The starting design is an antibody Fv set against a largely helical face of a DUF4939 domain-containing protein from turbot, Scophthalmus maximus. In this account, structures and effects on binding are inferred by computation, not observed.

Target: TTGMSVMMFLLGQHDQLIRKLLENNHQLVNQVTQLSTQVANLPALSSPPLPPFAGELNKCRGFLLQCGLVFQQKPQSFSTESAKVHYVLGLLRGRALVWAEAVCTDQHLQALSFEGLSTKLRTVLAIRTMPEMLPGGC

Starting design: VH: QVQLVESGPGRVKPSQTLSLTCTVSGDSISNVFSSWNWIRQPAGKELEWIGRIYSSGITEYNPSLKSRVTISVDRSKNEFSLTLNSVTAADTAVYFCGRKDFLIGLDYWGQGTLVTVSS VL: AIQMTQSPSTLSASVGDRVTITCRASQDIVFLLAWYQQKPGKAPKLLIYDATNLESGVPTRFSGSGSGTEFTLTISSLQPDDFASYYCQQQLEDLTFGRGTKVEIK

Predicted complex (target, then binder):
């Protein structure tokens, strides 16, 4: 917990700028979500594939928001939580992929929602950014 | 602006079924970033999370209530609903609906509706 | 299920006081904790998410700290508008609330 407290403090030192950027991203994502809904009424339109995600903590929120935009643009392709989860898992590389390989089974995948996977990913990356904090994947 | 409004009967007889609907405006029930939640609070007591439904229709329920609860969506009306079977006086509470953003929390709540379970 | 133990259950304080409220989780929830304010007859209002992040429109006298199993909500200088009940909620799974802390103006 001491190591996690130091990590939270260090993130706080850079937090003002990051929080402003994240707030702007949330506002833009909401606007883009509204626009993406309008575009989804257009036939056969698809976005470019997202780049892989290697597990950088400071890019995790943005990665997850971008995944959600893909789901919103293609609602028939992502009509189930399983389809969303599979898409996110398929983009993981590096330490994010190592985590996914250690904890994901077919039963776990069937039980996860996009939010649930997002929660687990965010928590594991926060712990692994602090090397002395290495609880077993779950 | 996002608004959630609970509706349903204010009184339910014991052993009957409690049914509530939450009407959502200013956002779509199909929002992939959100889950749609029911929470209750007996008079003067703590908040209890009942369960939630995602835009996909997948549900998660409080284990203590799971055998009696069903949450569903009606995408055409932009609503989600709560059904609680076999109610007793212990189910008397103010019932809230709420939107949870997947990265934030329950950021929008309805005003709540009192449901009294009595004969 | 993850149980949330909140203390104190009731707190009396004067305008201008620094107020602290503690929330403990029965297992490690990392940073996945939210704080809510509830005034009588009203729905709860989100104050803080992810343990430390202030929700938009919430006064800066509110702050959150902690990680793992122990979390604190601090009001740096209590105002008359801050008379309310405060609830923590873990957001790892099942979204369990604490039992609440009623802050009474002395």
């Amino acid at each position: 917990t001491t190591g996690m407290s130091v990590m939270m403090f260090l993130l706080g030192q850079h937090d003002q700028l990051i929080r402003k950027l994240l707030e702007n991203n949330h506002q833009l994502v909401n606007q883009v979500t509204q626009l993406s809904t309008q575009v989804a009424n257009l036939p056969a339109l698809s976005s470019p594939p997202l780049p892989p995600f290697a597990g950088e903590l400071n890019k995790c929120r943005g990665f997850l928001l971008q995944c959600g935009l893909v789901f919103q643009q293609k609602p028939q392709s992502f009509s189930t939580e399983s389809a969303k989860v599979h898409y996110v898992l398929g983009l993981l590389r590096g330490r994010a992929l190592v985590w996914a390989e250690a904890v994901c089974t077919d039963q776990h995948l069937q039980a996860l929602s996009f939010e649930g996977l997002s929660t687990k990913l965010r928590t594991v990356l926060a712990i692994r950014t602090m090397p002395e904090m290495l609880p077993g994947g779950c | 602006q996002v608004q959630l409004v609970e509706s349903g009967p204010g009184r339910v007889k014991p052993s009957q079924t409690l049914s509530l609907t939450c009407t959502v405006s200013g956002d779509s029930i199909s929002n992939v970033f959100s889950s749609w939640n029911w929470i209750r609070q007996p008079a003067g007591k703590e908040l209890e999370w009942i369960g939630r439904i995602y835009s996909s229709g997948i549900t998660e329920y409080n284990p203590s209530l799971k055998s009696r609860v069903t949450i569903s969506v009606d995408r055409s009306k932009n609503e989600f609903s709560l059904t609680l079977n076999s109610v007793t006086a212990a189910d008397t509470a103010v019932y809230f609906c709420g939107r949870k953003d997947f990265l934030i929390g329950l950021d929008y709540w309805g005003q709540g509706t009192l449901v009294t379970v009595s004969s | 299920a993850i149980q949330m133990t909140q203390s104190p259950s009731t707190l009396s304080a004067s305008v201008g006081d620094r107020v602290t409220i503690t929330c403990r989780a029965s297992q490690d929830i990392v940073f996945l904790l939210a704080w809510y304010q509830q005034k009588p007859g009203k729905a709860p209002k989100l104050l803080i998410y992810d343990a430390t992040n202030l929700e938009s429109g919430v006064p800066t006298r509110f702050s959150g700290s902690g990680s793992g199993t122990e979390f604190t909500l601090t009001i740096s200088s209590l105002q008359p508008d801050d008379f309310a009940s405060y609830y923590c909620q873990q957001q790892l799974e099942d979204l369990t609330f604490g039992r609440g802390t009623k802050v009474e103006i002395k």

Numbering runs sequentially along each chain. Binder residues are marked heavy or light, and unmarked ones belong to the target.

Heavy Phe102 lies among the target's Leu64, Leu65, Phe114, Glu115 and Ser118, while heavy Val32 and Phe33 cover the helix from Leu65 to Gln72. Heavy Arg52 and Lys100 form salt bridges with Glu115. The light chain meets the stretch from Thr119 to Ile127. This design is our first reference, the best so far, against which a mutant is judged.

The first mutant has aspartate in place of heavy Ser35, alanine in place of light Val30, and threonines in place of light Tyr49 and Asp50. Ser35 grazes the target's Glu115, Val30 rests on Thr123 and Ile127, Tyr49 brushes Arg61, and Asp50 pairs with Arg61 and Arg122. Predicted binding goes down sharply, and no reliable pose emerges. Lost salt bridges and a new acid near Glu115 are plausible causes.

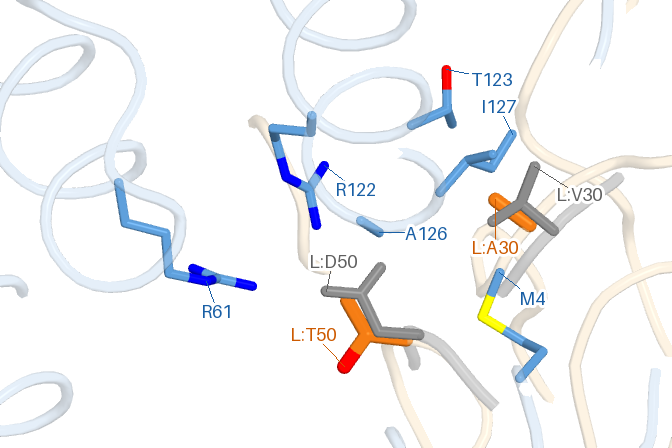
Light Asp50 to threonine and Val30 to alanine, laid onto the earlier pose near target Arg61, Arg122, Thr123 and Ile127, with old side chains gray, new ones orange and the target blue. Throughout, dashed lines are the polar contacts of just the one model drawn; some don't hold up in repeat predictions, and the text doesn't count them.

Next comes serine in place of light Thr52, which just reaches the target's Met8. This is predicted to leave the binder about as able to bind. Serine makes no lasting contact, so the missing methyl probably contributes little. The reference stands.

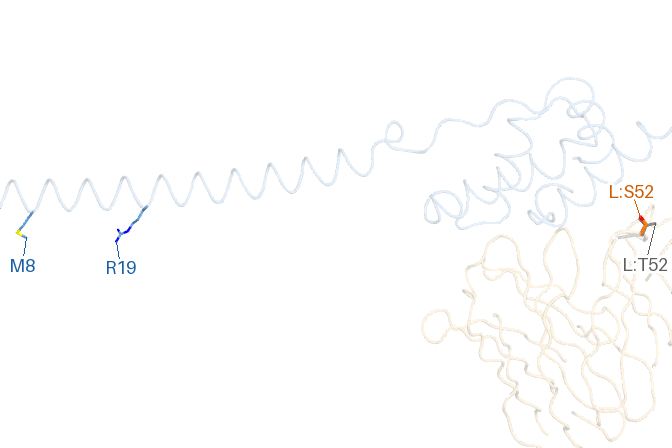
Serine in place of light Thr52, with target Met8 and Arg19.

Consider valine in place of light Leu32, which sits against the target's Thr119 and Thr123. The replacement strengthens predicted binding, and this mutant becomes the reference. Valine keeps only Thr119, so the contacts do not explain the gain.

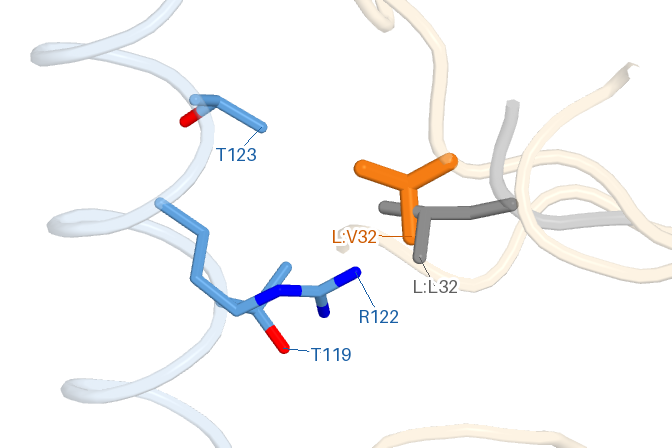
Valine in place of light Leu32, with target Thr119, Arg122 and Thr123.

Now take serine in place of heavy Asp27, histidine in place of heavy Ser30, lysine in place of heavy Arg52, and glutamine in place of light Leu92. Asp27 has no steady partner, Ser30 makes a backbone hydrogen bond to the target's Gln72, Arg52 pairs with Glu115, and Leu92 skims Thr119. Benchmarked against the reference, the mutant ranks lower for predicted binding. Lysine preserves the salt bridge, but the bond to Gln72 goes, as does heavy Leu103's backbone bond to Arg61. These losses may contribute.

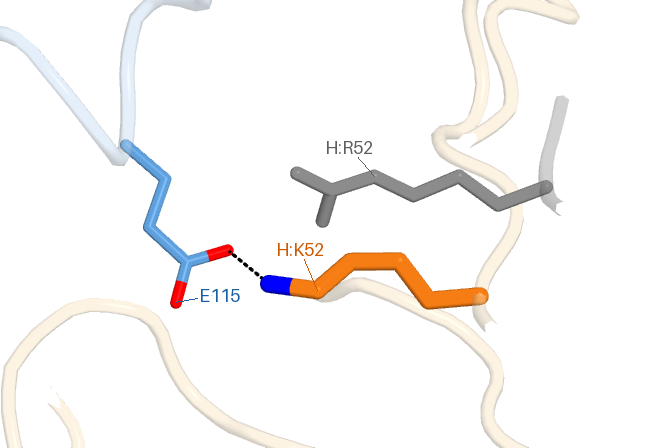
Lysine in place of heavy Arg52, with target Glu115.

Another mutant puts asparagine in place of heavy Arg52, a partner of Glu115, and arginine in place of heavy Phe102, the ring beside Leu64, Leu65 and Phe114. The binder bearing both is predicted to underperform the reference badly. It has no dependable pose. Removing a charge pair could account for that, as could forcing a charge into a greasy site.

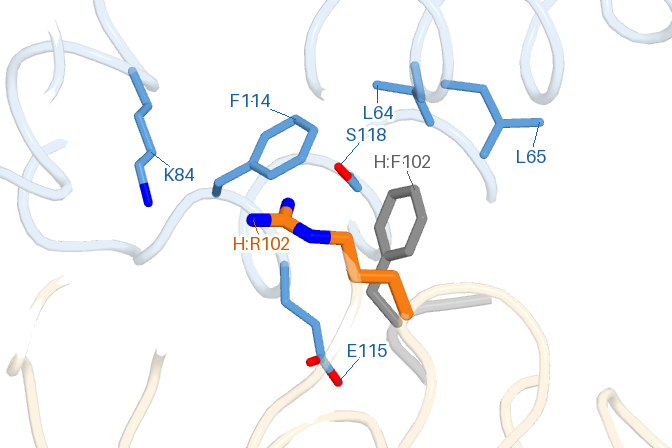
Arginine in place of heavy Phe102, laid onto the earlier pose among target Leu64, Leu65, Phe114 and Glu115.

Staying with the heavy chain, take glutamine in place of Gly26, leucine in place of Phe33, glycine in place of Asp101, and arginine in place of Asp107. Only Phe33 has steady contacts, with the target's Val29, Leu65, Gly68 and Leu69. Computed binding goes down. The pose shifts, Leu33 reaches just Gly68 and Gln72, and heavy Val32 loses its backbone bond to Gln72. Heavy Leu103 gains contacts with Leu64 and Glu115, but these may not repay the loss of the broad aromatic ring.

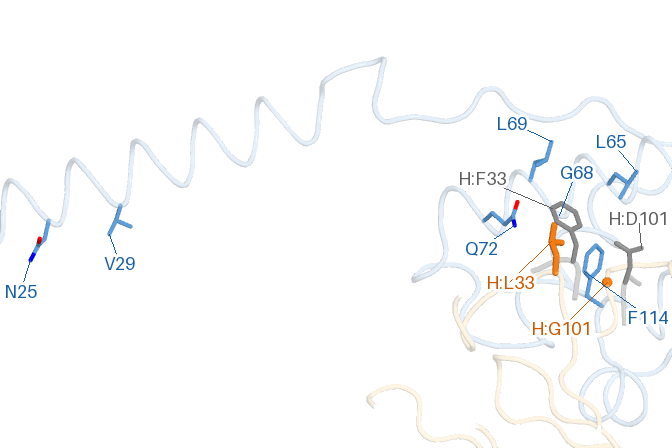
Heavy Phe33 to leucine and Asp101 to glycine, with target Val29, Leu65, Gly68, Leu69 and Gln72.

Then come asparagine in place of heavy Ser30, whose backbone bonds to Gln72, and tryptophan in place of heavy Leu103, which contacts Arg61, Leu65 and Arg122. The mutant is expected to bind about as well, and the reference stays. Asparagine keeps the bond, while tryptophan trades Leu65 for Leu64 and loses the backbone bond to Arg61. Heavy Phe33 and Phe102 shed some packing, and light Asp50 parts from Arg61. The large ring seems to cost as much as it adds.

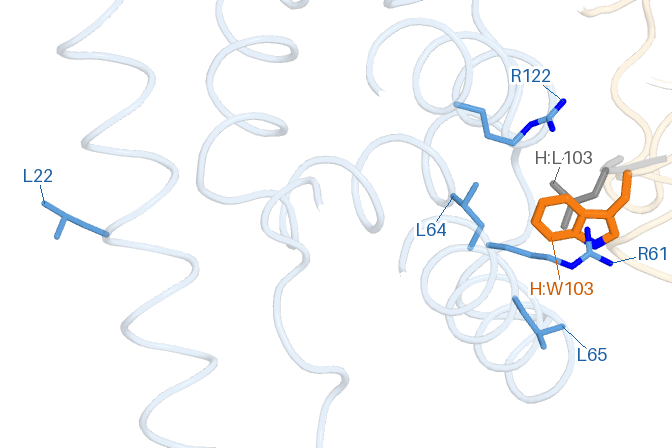
Tryptophan in place of heavy Leu103, with target Arg61, Leu64, Leu65 and Arg122.

The next mutant has leucine in place of heavy Ile58, which leans on Glu81, and leucine in place of light Val32, which touches Thr119. Together they strengthen predicted binding, giving a new reference. Leu58 adds the target's Ser113 and Leu32 regains Thr123, though heavy Leu103 loses its bond to Arg61. Only heavy Leu58 now differs from the start, which suggests that its altered branching fits this site better.

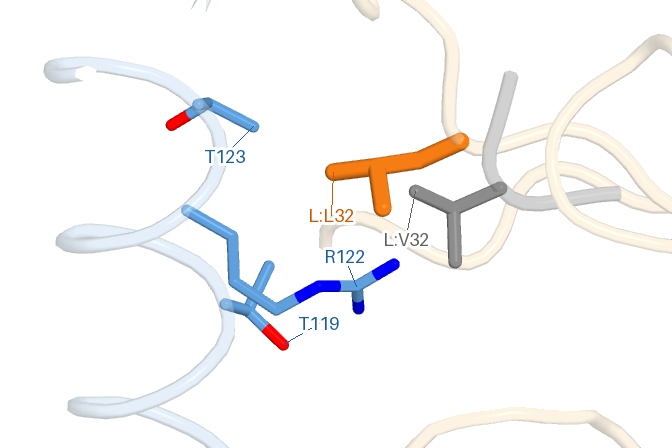
Leucine in place of light Val32, with target Thr119, Arg122 and Thr123.

Now put alanine in place of heavy Val32 and tyrosine in place of heavy Arg99. Valine fits against the target's Gly68, Phe71 and Gln72, and arginine pairs with Glu23 while lying near the like-charged Arg19. Against the reference, the mutant ranks lower in modelled binding. Alanine retains only the backbone bond to Gln72, and tyrosine finds no steady partner. Either the lost packing or the lost salt bridge could be responsible.

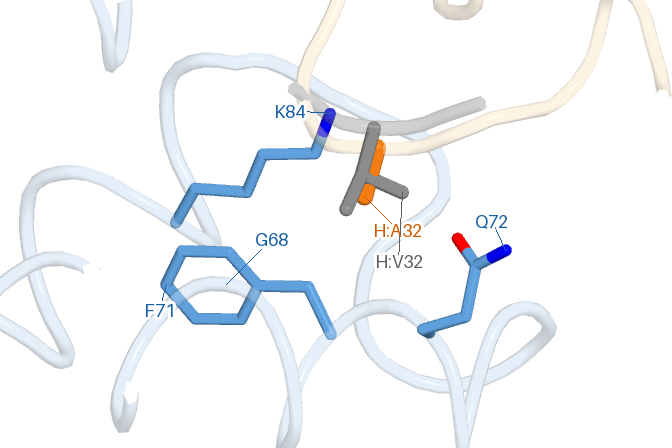
Alanine in place of heavy Val32, with target Gly68, Phe71 and Gln72.

Consider serine in place of heavy Leu58, which covers Glu81 and Ser113, with isoleucine in place of heavy Leu103, which meets Arg61, Leu65 and Arg122. This binder is predicted to underperform the reference. Serine hardly reaches Glu81, and isoleucine gives up Leu65 without picking up Leu64 as tryptophan does. Thinner packing probably outweighs heavy Ser30's regained bond to Gln72.

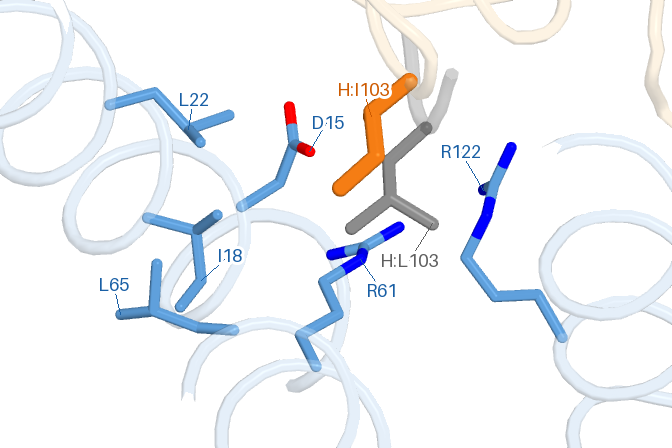
Isoleucine in place of heavy Leu103, with target Arg61, Leu65 and Arg122.

Another mutant carries glutamate in place of heavy Arg99, tyrosine in place of heavy Lys100, and tryptophans in place of heavy Asp101 and light Asp50. Asp101 has no steady partner, but the others pair with the target's Glu23, Glu115, and Arg61 and Arg122, respectively. Predicted binding falls steeply, leaving no trustworthy pose. The likely cause is the wholesale loss of complementary charge, perhaps with crowding by the new rings.

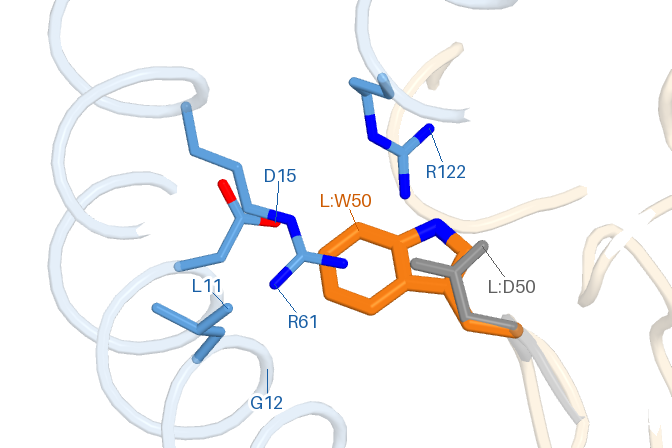
Tryptophan in place of light Asp50, laid onto the earlier pose near target Arg61 and Arg122.

We return to serine in place of light Thr52, which in this reference has no steady contact. The mutant is expected to be about as able to bind, so it is not kept. Serine hydrogen-bonds to the backbone of the target's Pro135, while light Glu55 loses a salt bridge to Arg19. The two may cancel.

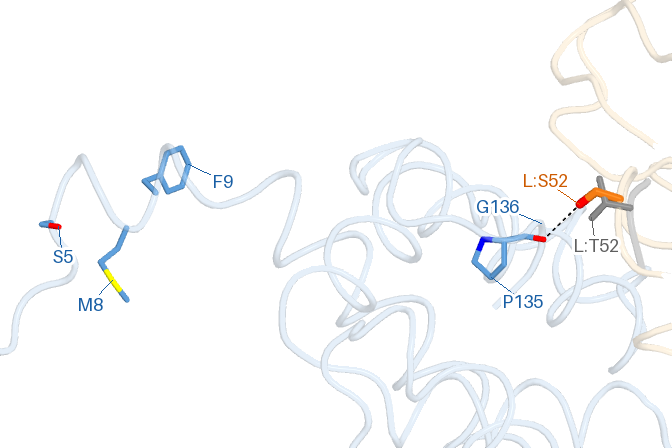
Serine in place of light Thr52, with target Met8, Pro135 and Gly136.

Next is tyrosine in place of heavy Ser28, which grazes the target's Asn30. Predicted binding is essentially unchanged, and the reference holds. The ring settles on Asn30, and hydrogen bonds appear from heavy Ser30 to Gln72 and heavy Ser55 to Lys84. More contacts need not mean a better design.

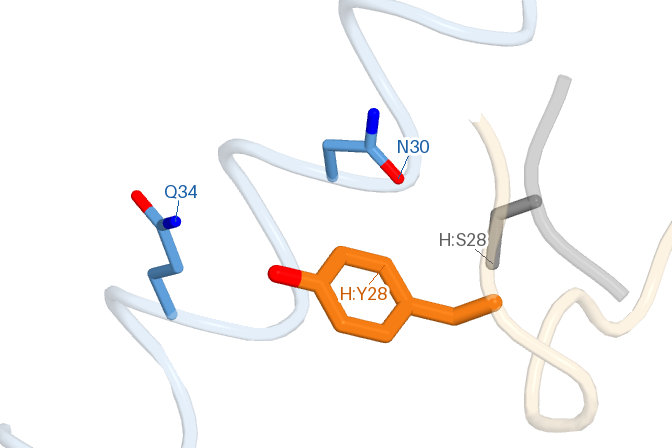
Tyrosine in place of heavy Ser28, with target Asn30 and Gln34.

Now combine glycine in place of heavy Ser55, phenylalanine in place of heavy Leu106, glycine in place of light Asp28, and serine in place of light Thr52. Ser55 brushes Lys84, and the others have no steady contact. Benchmarked against the reference, the mutant ranks higher for predicted binding and is kept. None of the new residues holds the target. The pose shifts, and heavy Val32 loses its bond to Gln72, light Phe31 leaves Thr123, and light Leu32 leaves Thr119. The contacts do not explain the gain, which may come from loop shape.

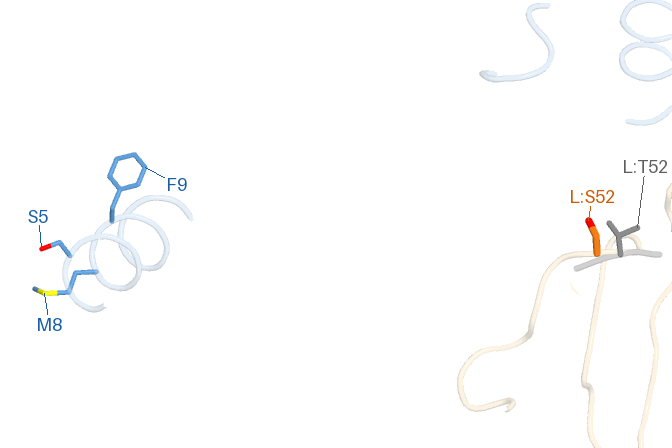
Serine in place of light Thr52, with target Ser5, Met8 and Phe9.

That mutant is the best overall, predicted to bind far better than the start and with a confidently modelled interface. It carries heavy Gly55, Leu58 and Phe106, and light Gly28 and Ser52.

Final design: VH: QVQLVESGPGRVKPSQTLSLTCTVSGDSISNVFSSWNWIRQPAGKELEWIGRIYGSGLTEYNPSLKSRVTISVDRSKNEFSLTLNSVTAADTAVYFCGRKDFLIGFDYWGQGTLVTVSS VL: AIQMTQSPSTLSASVGDRVTITCRASQGIVFLLAWYQQKPGKAPKLLIYDASNLESGVPTRFSGSGSGTEFTLTISSLQPDDFASYYCQQQLEDLTFGRGTKVEIK

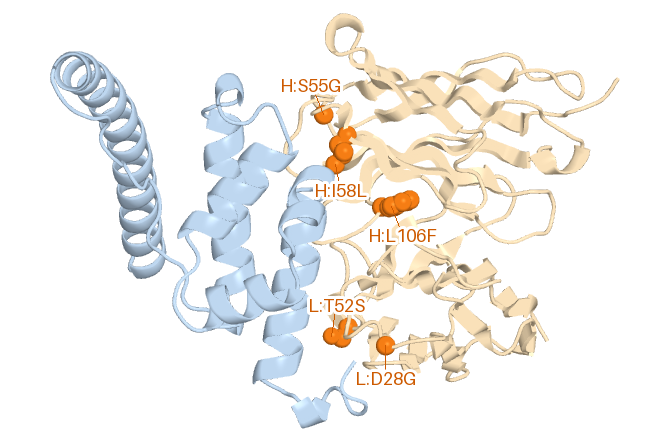
The final complex, with the target pale blue, the binder pale orange, and side chains that differ from the start as orange spheres.

For this target, the predictions favor a nonpolar center flanked by matched charges. The center uses aromatic rings at heavy 33 and 102 around the target's Leu65, valine at heavy 32 against Phe71, and leucine at heavy 103, where tryptophan appears tolerable. Heavy Arg52 and Lys100 answer Glu115, and light Asp50 answers Arg122. Heavy Tyr54 and Ser56 hydrogen-bond to Ser113 and Glu81, with leucine preferred at heavy 58 beside them. Nonpolar side chains at light 30 to 32 cover the helix from Arg122 to Ile127.

The predictions disfavor stripping those charges, placing charge at heavy 102, and shrinking the side chains at heavy 32, 33 or 58. These warnings all come from combined replacements, so each residue's share remains uncertain.